# Designing a minibinder against a phage head morphogenesis protein

The target is a phage head morphogenesis protein from Pseudomonadota, and the sequence used here may be a single domain of it. The site under study combines several helices with short strands and their connecting loops.

Target sequence: AEEMKGVVGDVKSNMTRVLTEGIGRGLNPREVAKNLTAQAGIETRRAHRVARTEITTALRRAKWDEASDAEQDYGLQTKELHLSALSPTTRATHAARHGKLFTRDQVQDWWSQDGNSVNCKCTTVSVMVDDDGRPVVPSIIQRAKQAKTNMEKRGYAWSESE

The binder is a 72-residue helical minibinder, which the model cannot initially place on the target with confidence.

Starting design: MSKRERLERARKIVEKAVLFFIAQAVLAIQENEGSDNKHIVEEIIFAVIQNAPYLTKELNKIEEKIEKEEKQ

Predicted starting complex, target first:
């Protein structure tokens, strides 16, 4: 039987190749983004056909290890952008975090408090910040906030406080 | 460290950062499969796509710094 570590290695190799080839060949950012998006779809289908718990665990470990190395060695800094589900059942306190940046420690502390992790469907995505803690690509934040504004049109309970 | 070693290390850091963002996208897609949370997946993919130009820019800065240090 084939081992799960081959699947994880394929995911890393394929996505890394798309970025490094784009950088090495001078492709414009839009073409790189198109290729990354297409490859992410392929990797998702691959994960469905394989025991995803083992893949998910390996990817989470790699995620944490890579962020630590980048910060230590070259001063590359990230913060976590909170992404709320913004569904009918989303708690107002969870929706309020949508589009805001937190440190990794703040995210872990918040999810450990007050039952915030219970039935929580929120997640975070890491974004690059400068030395002042500001997003290097402000449009990432702006897009997330616009998505929340669009969802407020649904009139769910979390949007009533404004 | 030599210029080549610094450059290879900087490339490895860019590669690791890309894997970090990709892992986020894969995990988010898996966690939101079959749900109305597709905007989360879209926001994660957008963040990954927008970080690529800045990762390239950061690599170039590192390369320039290494070159200056070796010419002193």
């Amino acid at each position: 039987a084939e081992e799960m570590k081959g699947v994880v290695g394929d995911v890393k190799s394929n996505m890394t190749r798309v970025l490094t080839e784009g950088i090495g060949r001078g492709l414009n950012p839009r073409e790189v983004a198109k290729n990354l998006t297409a490859q992410a779809g392929i990797e998702t289908r691959r994960a469905h056909r394989v025991a995803r718990t083992e893949i998910t665990t390996a990817l989470r470990r790699a995620k944490w290890d890579e962020a630590s190395d980048a910060e230590q060695d070259y001063g590359l800094q990230t913060k976590e952008l909170h992404l709320s589900a913004l569904s009918p059942t989303t708690r107002a306190t969870h929706a309020a975090r949508h589009g805001k940046l937190f440190t990794r420690d703040q995210v872990q502390d918040w999810w450990s408090q007050d039952g915030n992790s219970v039935n929580c469907k929120c997640t975070t995505v890491s974004v690059m910040v400068d030395d002042d803690g500001r997003p290097v690509v402000p449009s990432i934040i702006q897009r997330a906030k616009q998505a929340k504004t669009n969802m407020e049109k649904r009139g769910y309970a979390w949007s009533e406080s404004e | 460290m030599s210029k080549r070693e610094r450059l290879e290390r900087a490339r490895k850091i860019v590669e690791k950062a890309v894997l970090f963002f990709i892992a986020q996208a894969v995990l988010a897609i898996q966690e939101n499969e079959g749900s109305d949370n597709k905007h989360i997946v879209e926001e994660i993919i957008f963040a990954v796509i927008q970080n690529a130009p800045y990762l390239t820019k950061e690599l170039n800065k590192i390369e320039e710094k290494i070159e200056k240090e070796e010419k002193q």

Structures and outcomes are all computed, not measured: each change in binding reflects how a structure prediction model rates that variant's interface.

## 1. F20E

F20E, in the binder's first helix, scores below the starting design. It exchanges an aromatic ring for a negative charge, but neither version docks reliably, so the drop cannot be traced to a contact. The start remains the running best.

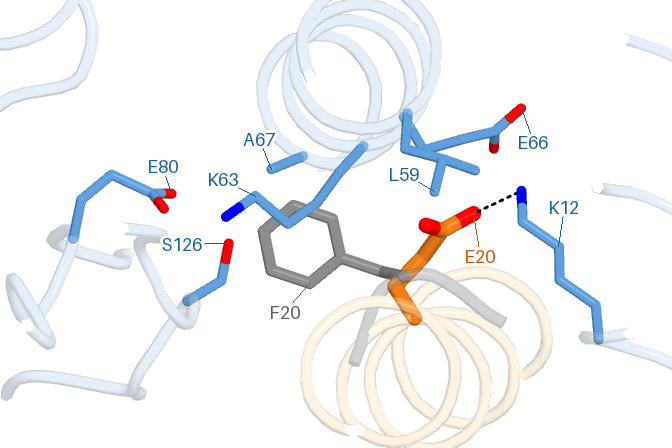
F20E near target Lys12, Lys63 and Glu66, with the old side chain in gray, the new one in orange and target residues in blue. Each close-up shows one of several predicted models, with close polar atoms joined by dashes; only those that persist from model to model count as bonds in the text.

## 2. K16Y

With K16Y, also in the first helix, the variant scores about level with the start. Placement is uncertain with either lysine or tyrosine, leaving no contacts to compare, and the mutation is not kept.

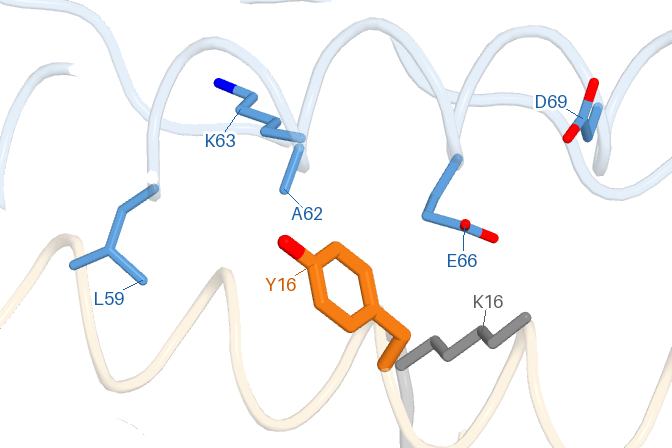
K16Y with target Lys63, Glu66 and Asp69.

## 3. L27I

L27I makes no appreciable difference to the score. It moves the branch point of a hydrophobic side chain in the first helix, and the binder still has no dependable position on the target. Leu27 stays.

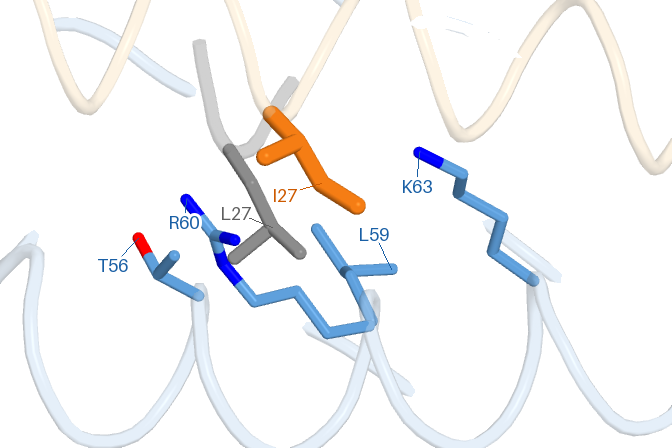
L27I with target Leu59, Arg60 and Lys63.

## 4. A10D

A10D scores above the start and becomes the running best. The binder now docks credibly, with Asp10, early in the first helix, resting against target Tyr74. The charge may help select an orientation, but with no reliable earlier pose for comparison, the cause is uncertain.

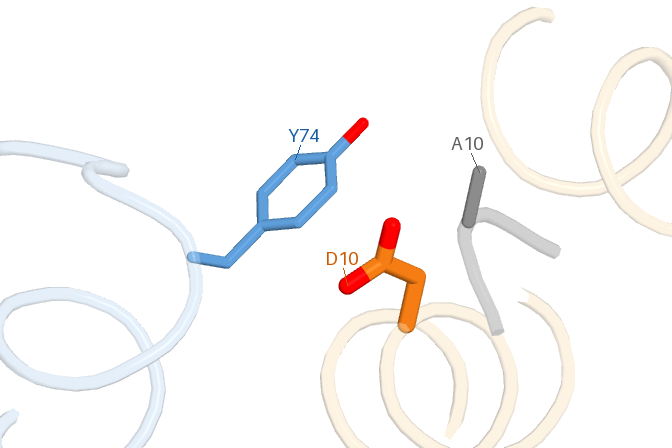
A10D with target Tyr74.

## 5. A23R

A23R scores far above the running best and is carried forward alongside A10D. In the middle of the first helix, Ala23 only grazes target Leu59. Arg23 lies against target Glu66 and forms a salt bridge with it, despite the nearby positive charge of target Lys12.

The pose also shifts. Binder Lys16, Ala17 and Phe20 gain contact with target Tyr74, Leu76 and Ala70, respectively, while Asp10 leaves Tyr74 and binder Ile13 leaves target Ala70 and Asp73. The salt bridge plausibly anchors the helix in its new position, so the benefit may come from the whole rearrangement.

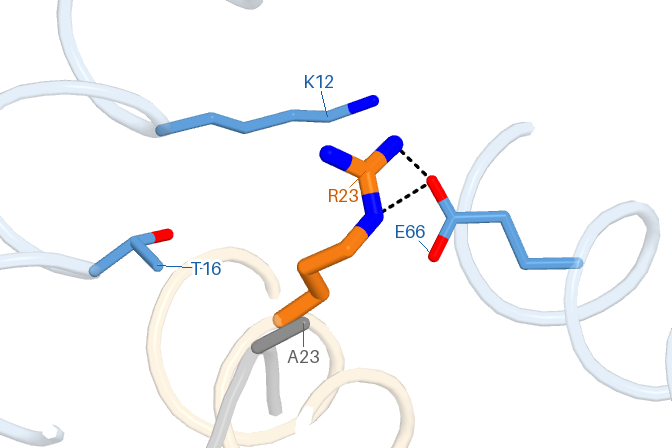
A23R with target Lys12, Thr16 and Glu66, the old binder laid onto the new pose.

## 6. E33K

E33K scores below the running best and is set aside. Glu33, in the loop between the binder's helices, touches target Thr44 and makes a backbone hydrogen bond with target Arg52. Lysine keeps the Thr44 contact but loses the bond. A positive side chain is probably also a poorer neighbor for that arginine.

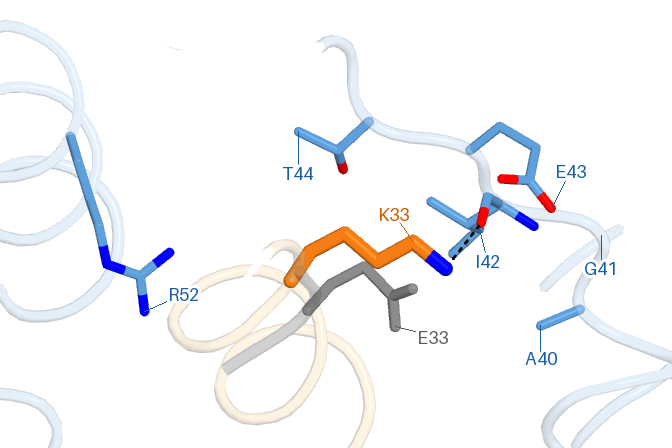
E33K with target Glu43, Thr44 and Arg52.

## 7. I40V

Shortening a side chain in the second helix with I40V puts the variant below the running best. Ile40 meets both Ala85 and Thr123 of the target, whereas valine reaches only Ala85. A hydrogen bond from binder Gln50 to target Ser139 also disappears. Isoleucine's extra carbon appears to help span the gap between target loop and strand, and Ile40 is retained.

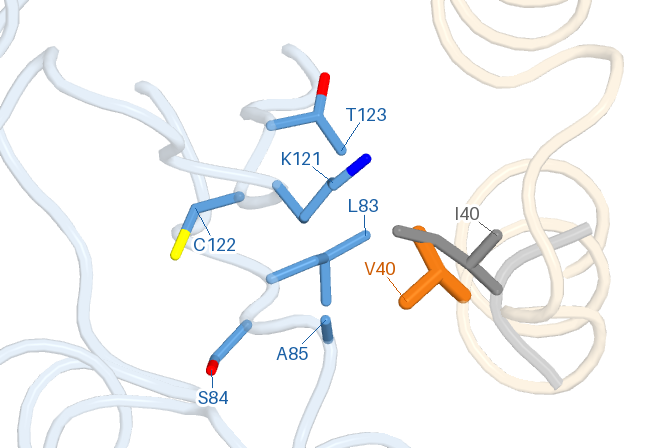
I40V with target Leu83, Ala85 and Thr123.

## 8. L27S

The L27S variant also scores below the running best and is dropped. Leu27 covers target Ala62 and Lys63, but the small, polar serine contacts only Lys63, and binder Ile44 loses target Val125. New hydrogen bonds, from binder Asn32 to target Thr123 and from binder His39 to the backbone of target Ser84, do not compensate.

Hydrophobic bulk seems useful here. That fits the neutral result for isoleucine, although L27I was tested before the binder had a reliable pose.

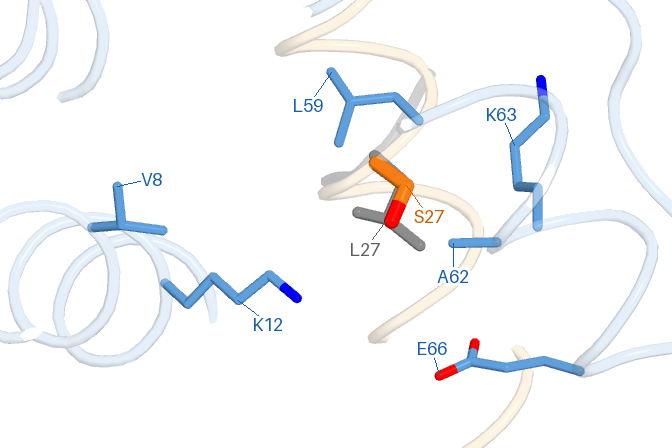
L27S with target Leu59, Ala62 and Lys63.

## 9. Y54L

Y54L brings the score below the running best, so Tyr54 stays. From the second helix, the tyrosine lies across target Met128, Val136 and Val137, which leucine merely brushes. Binder Leu55 also loses Met128, and Ala17 loses target Leu76, although binder Phe20 and Glu43 gain target Thr78 and Arg143. This hydrophobic patch seems to need the reach and breadth of a ring.

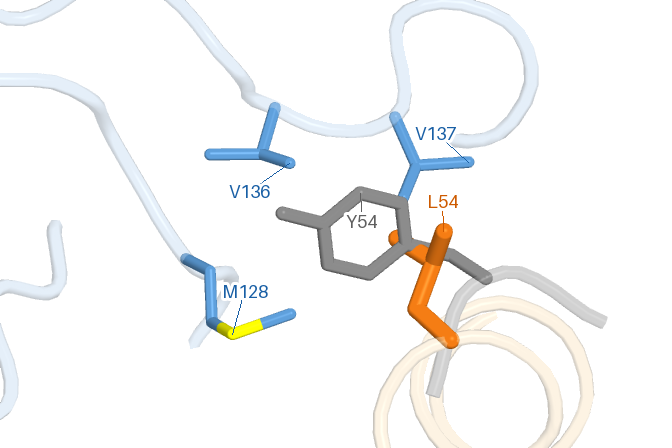
Y54L with target Met128, Val136 and Val137.

## 10. F20H

F20H scores far below the running best and is discarded. Phe20 nestles among target Glu66, Ala67, Ala70, Leu76 and Ser126. Histidine keeps the alanines and the leucine but loses Glu66 and Ser126, and the pose moves. A smaller, more polar ring probably fills this largely nonpolar hollow poorly. The earlier decline with glutamate is consistent with a preference for a large hydrophobic group.

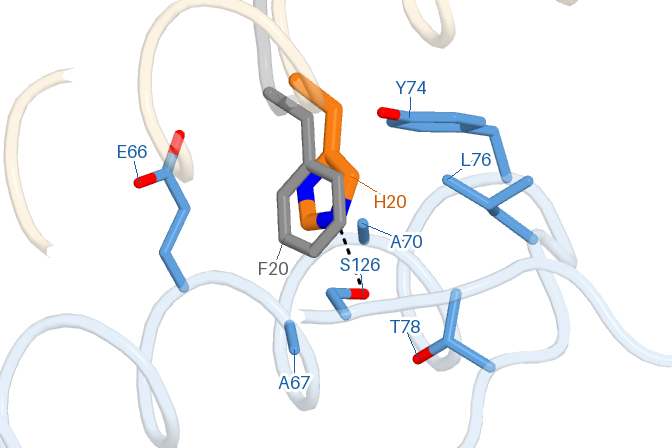
F20H with target Glu66, Ala67, Ala70, Leu76 and Ser126.

## 11. A17L

With A17L, the score falls far below the running best, and the mutation is not kept. Ala17, in the first helix, sits against target Leu76. Leucine preserves that contact and adds target Tyr74, while binder Glu43 picks up target Ala147. These added contacts do not explain the decline. One possibility is that the larger side chain crowds a spot where the helix needs to lie close.

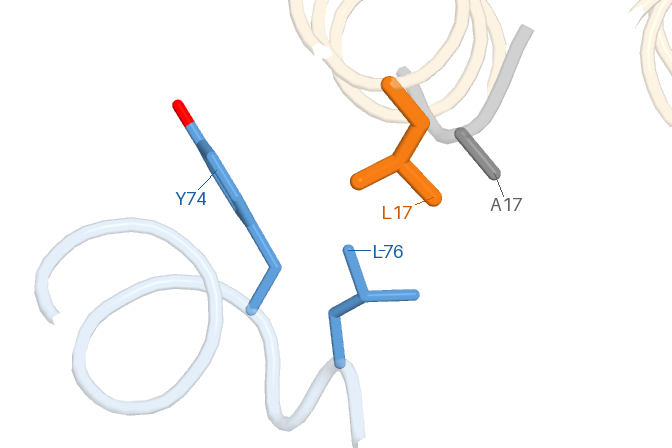
A17L with target Tyr74 and Leu76.

## 12. I49R

I49R scores below the running best, which is unchanged. Ile49, in the second helix, leans on target Pro29 and Val32, while arginine finds no consistent partner. Binder Ile44 also parts from target Thr123 and Val125. A charged side chain likely suits the nonpolar patch badly, and losing that support may loosen the helix elsewhere.

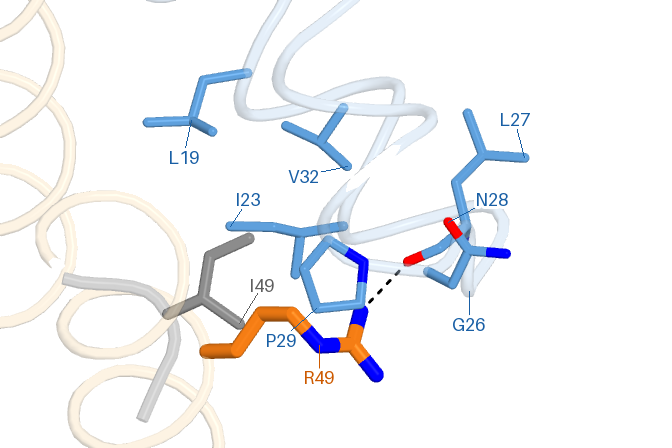
I49R with target Leu27, Pro29 and Val32.

## 13. E31Q

Removing a charge with E31Q leaves the variant below the running best, so Glu31 is retained. Near the end of the first helix, the glutamate contacts target Leu59, forms salt bridges with target Arg60 and Lys63, and hydrogen-bonds to target Thr123.

Glutamine stays in the same area, adds contact with target Thr56 and makes hydrogen bonds to Lys63, Thr123 and the backbone of target Cys122. The salt bridges are gone, however, which suggests that neutral hydrogen bonds cannot replace a negative charge beside these basic residues.

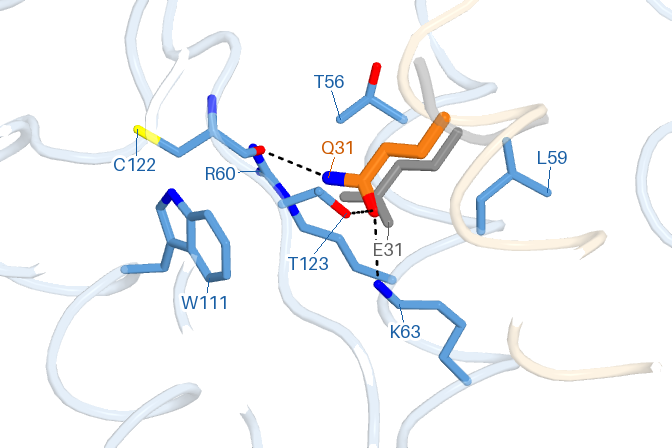
E31Q with target Arg60, Lys63, Cys122 and Thr123.

## 14. A28P

A28P scores below the running best and is left behind. Ala28 lightly touches target Lys63 and Val125, and proline presses more firmly on Lys63. Contacts change along the first helix: Phe20 and Phe21 gain target Thr78, and Phe21 gains Val127, but Phe20 loses Ser126, Leu27 loses Ala62 and Gln30 loses Leu59. Proline cannot donate a backbone hydrogen bond, so it may distort the helix and displace its neighbors.

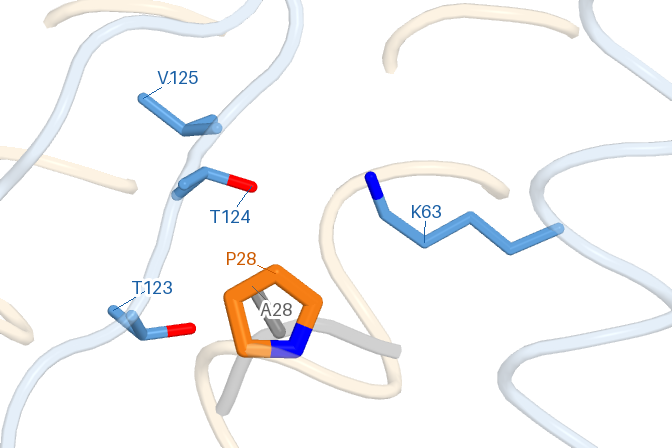
A28P with target Lys63, Thr123 and Val125.

## 15. F21L

The score for F21L lands far below the running best, and Phe21 stays. Its ring extends from the first helix to Met128 on a target strand, whereas leucine makes no lasting contact. Target Thr123 also loses binder Ile44 while gaining contact and a hydrogen bond with binder Asn32. As at position 54, hydrophobicity alone seems insufficient without the size to reach Met128.

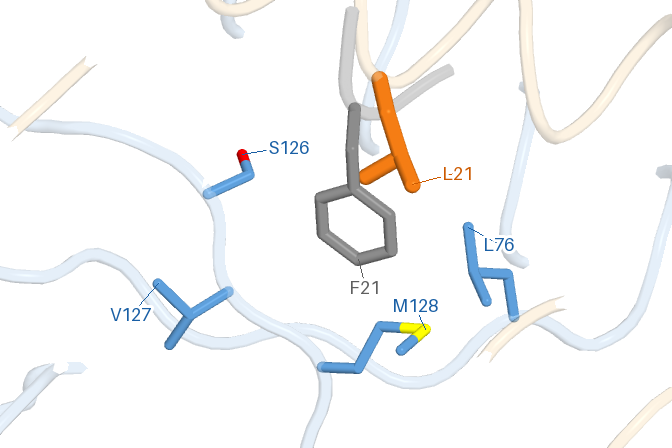
F21L with target Leu76, Ser126 and Met128.

## 16. N32V

N32V scores above the running best and takes its place. At the end of the first helix, Asn32 only skims target Lys121 and Thr123. Valine settles against Thr123, and binder His39 gains contact with target Met151. A compact nonpolar side chain may fit the threonine's methyl group better and costs less to shield from water than an amide.

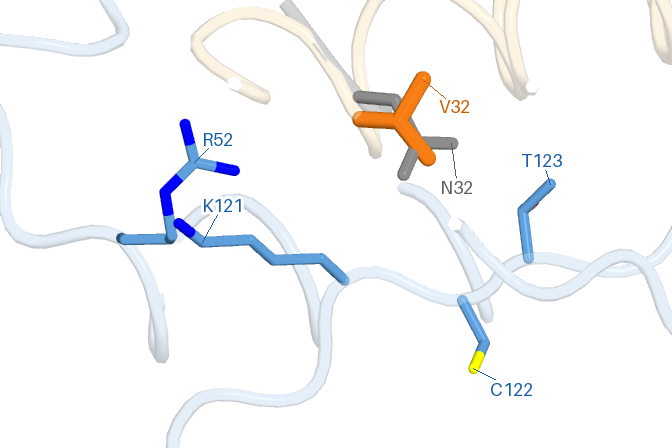
N32V with target Lys121, Cys122 and Thr123.

## 17. I40V

Repeated with Val32 in the binder, I40V scores below the new running best and is not adopted. Ile40 now contacts target Leu83, Ser84, Ala85, Cys122 and Thr123. Valine holds the loop and Leu83 but loses Cys122 and Thr123, and binder Gln50 loses target Arg143.

Binder Ile22, Val26 and Ile29 gain target Ile23, Thr16 and Met15, respectively, without offsetting the decline. Both tests of valine lose Thr123, strengthening the inference that length matters at position 40.

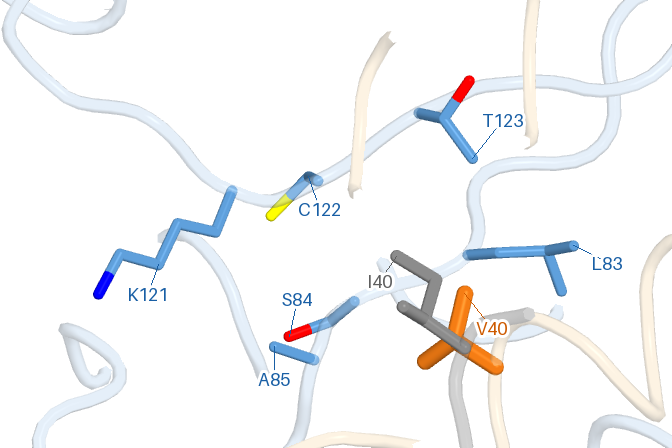
I40V with target Leu83, Ser84, Ala85, Cys122 and Thr123.

## The best design

The best design is variant 16, which carries A10D, A23R and N32V. It scores far above the start and has a confidently predicted interface.

Final sequence: MSKRERLERDRKIVEKAVLFFIRQAVLAIQEVEGSDNKHIVEEIIFAVIQNAPYLTKELNKIEEKIEKEEKQ

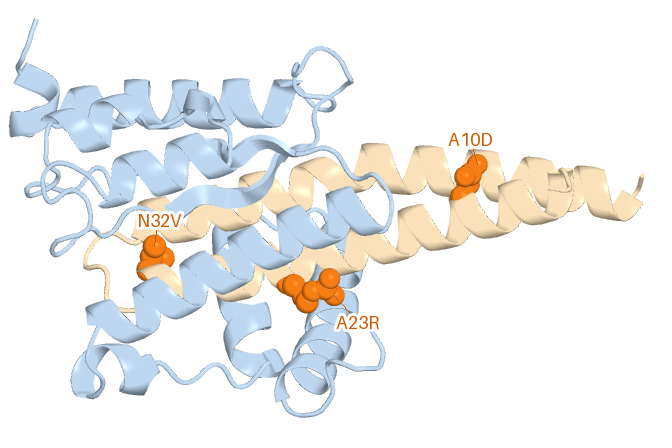
The whole final complex, with the target in pale blue, the binder in pale orange and side chains that differ from the start as orange spheres.

## What this target wants from a binder

The predictions favor a first helix that combines large aromatic side chains with well-placed charges. Binder Phe20 fills the hollow by target Ala67, Ala70 and Leu76, and Phe21 reaches target Met128. Arg23 pairs with target Glu66, and Glu31 with target Arg60 and Lys63. Position 27 appears to need hydrophobic bulk against target Ala62 and Lys63, while position 32 does better with valine than asparagine against target Thr123. Asp10 helps at the outset but has no target contact in the final model, so its continuing value is uncertain.

Beyond that helix, the predictions favor binder Glu33 near target Arg52, Ile40 spanning target Ala85 and Thr123, Ile49 against target Val32, and Tyr54 over target Met128, Val136 and Val137.

The computed results argue against polar replacements at binder positions 20 and 27, leucine in place of the rings at 21 and 54, and shortening Ile40. They also disfavor removing the negative charge at 31, putting a positive one at 33 or 49, enlarging Ala17 to leucine, and placing proline at 28.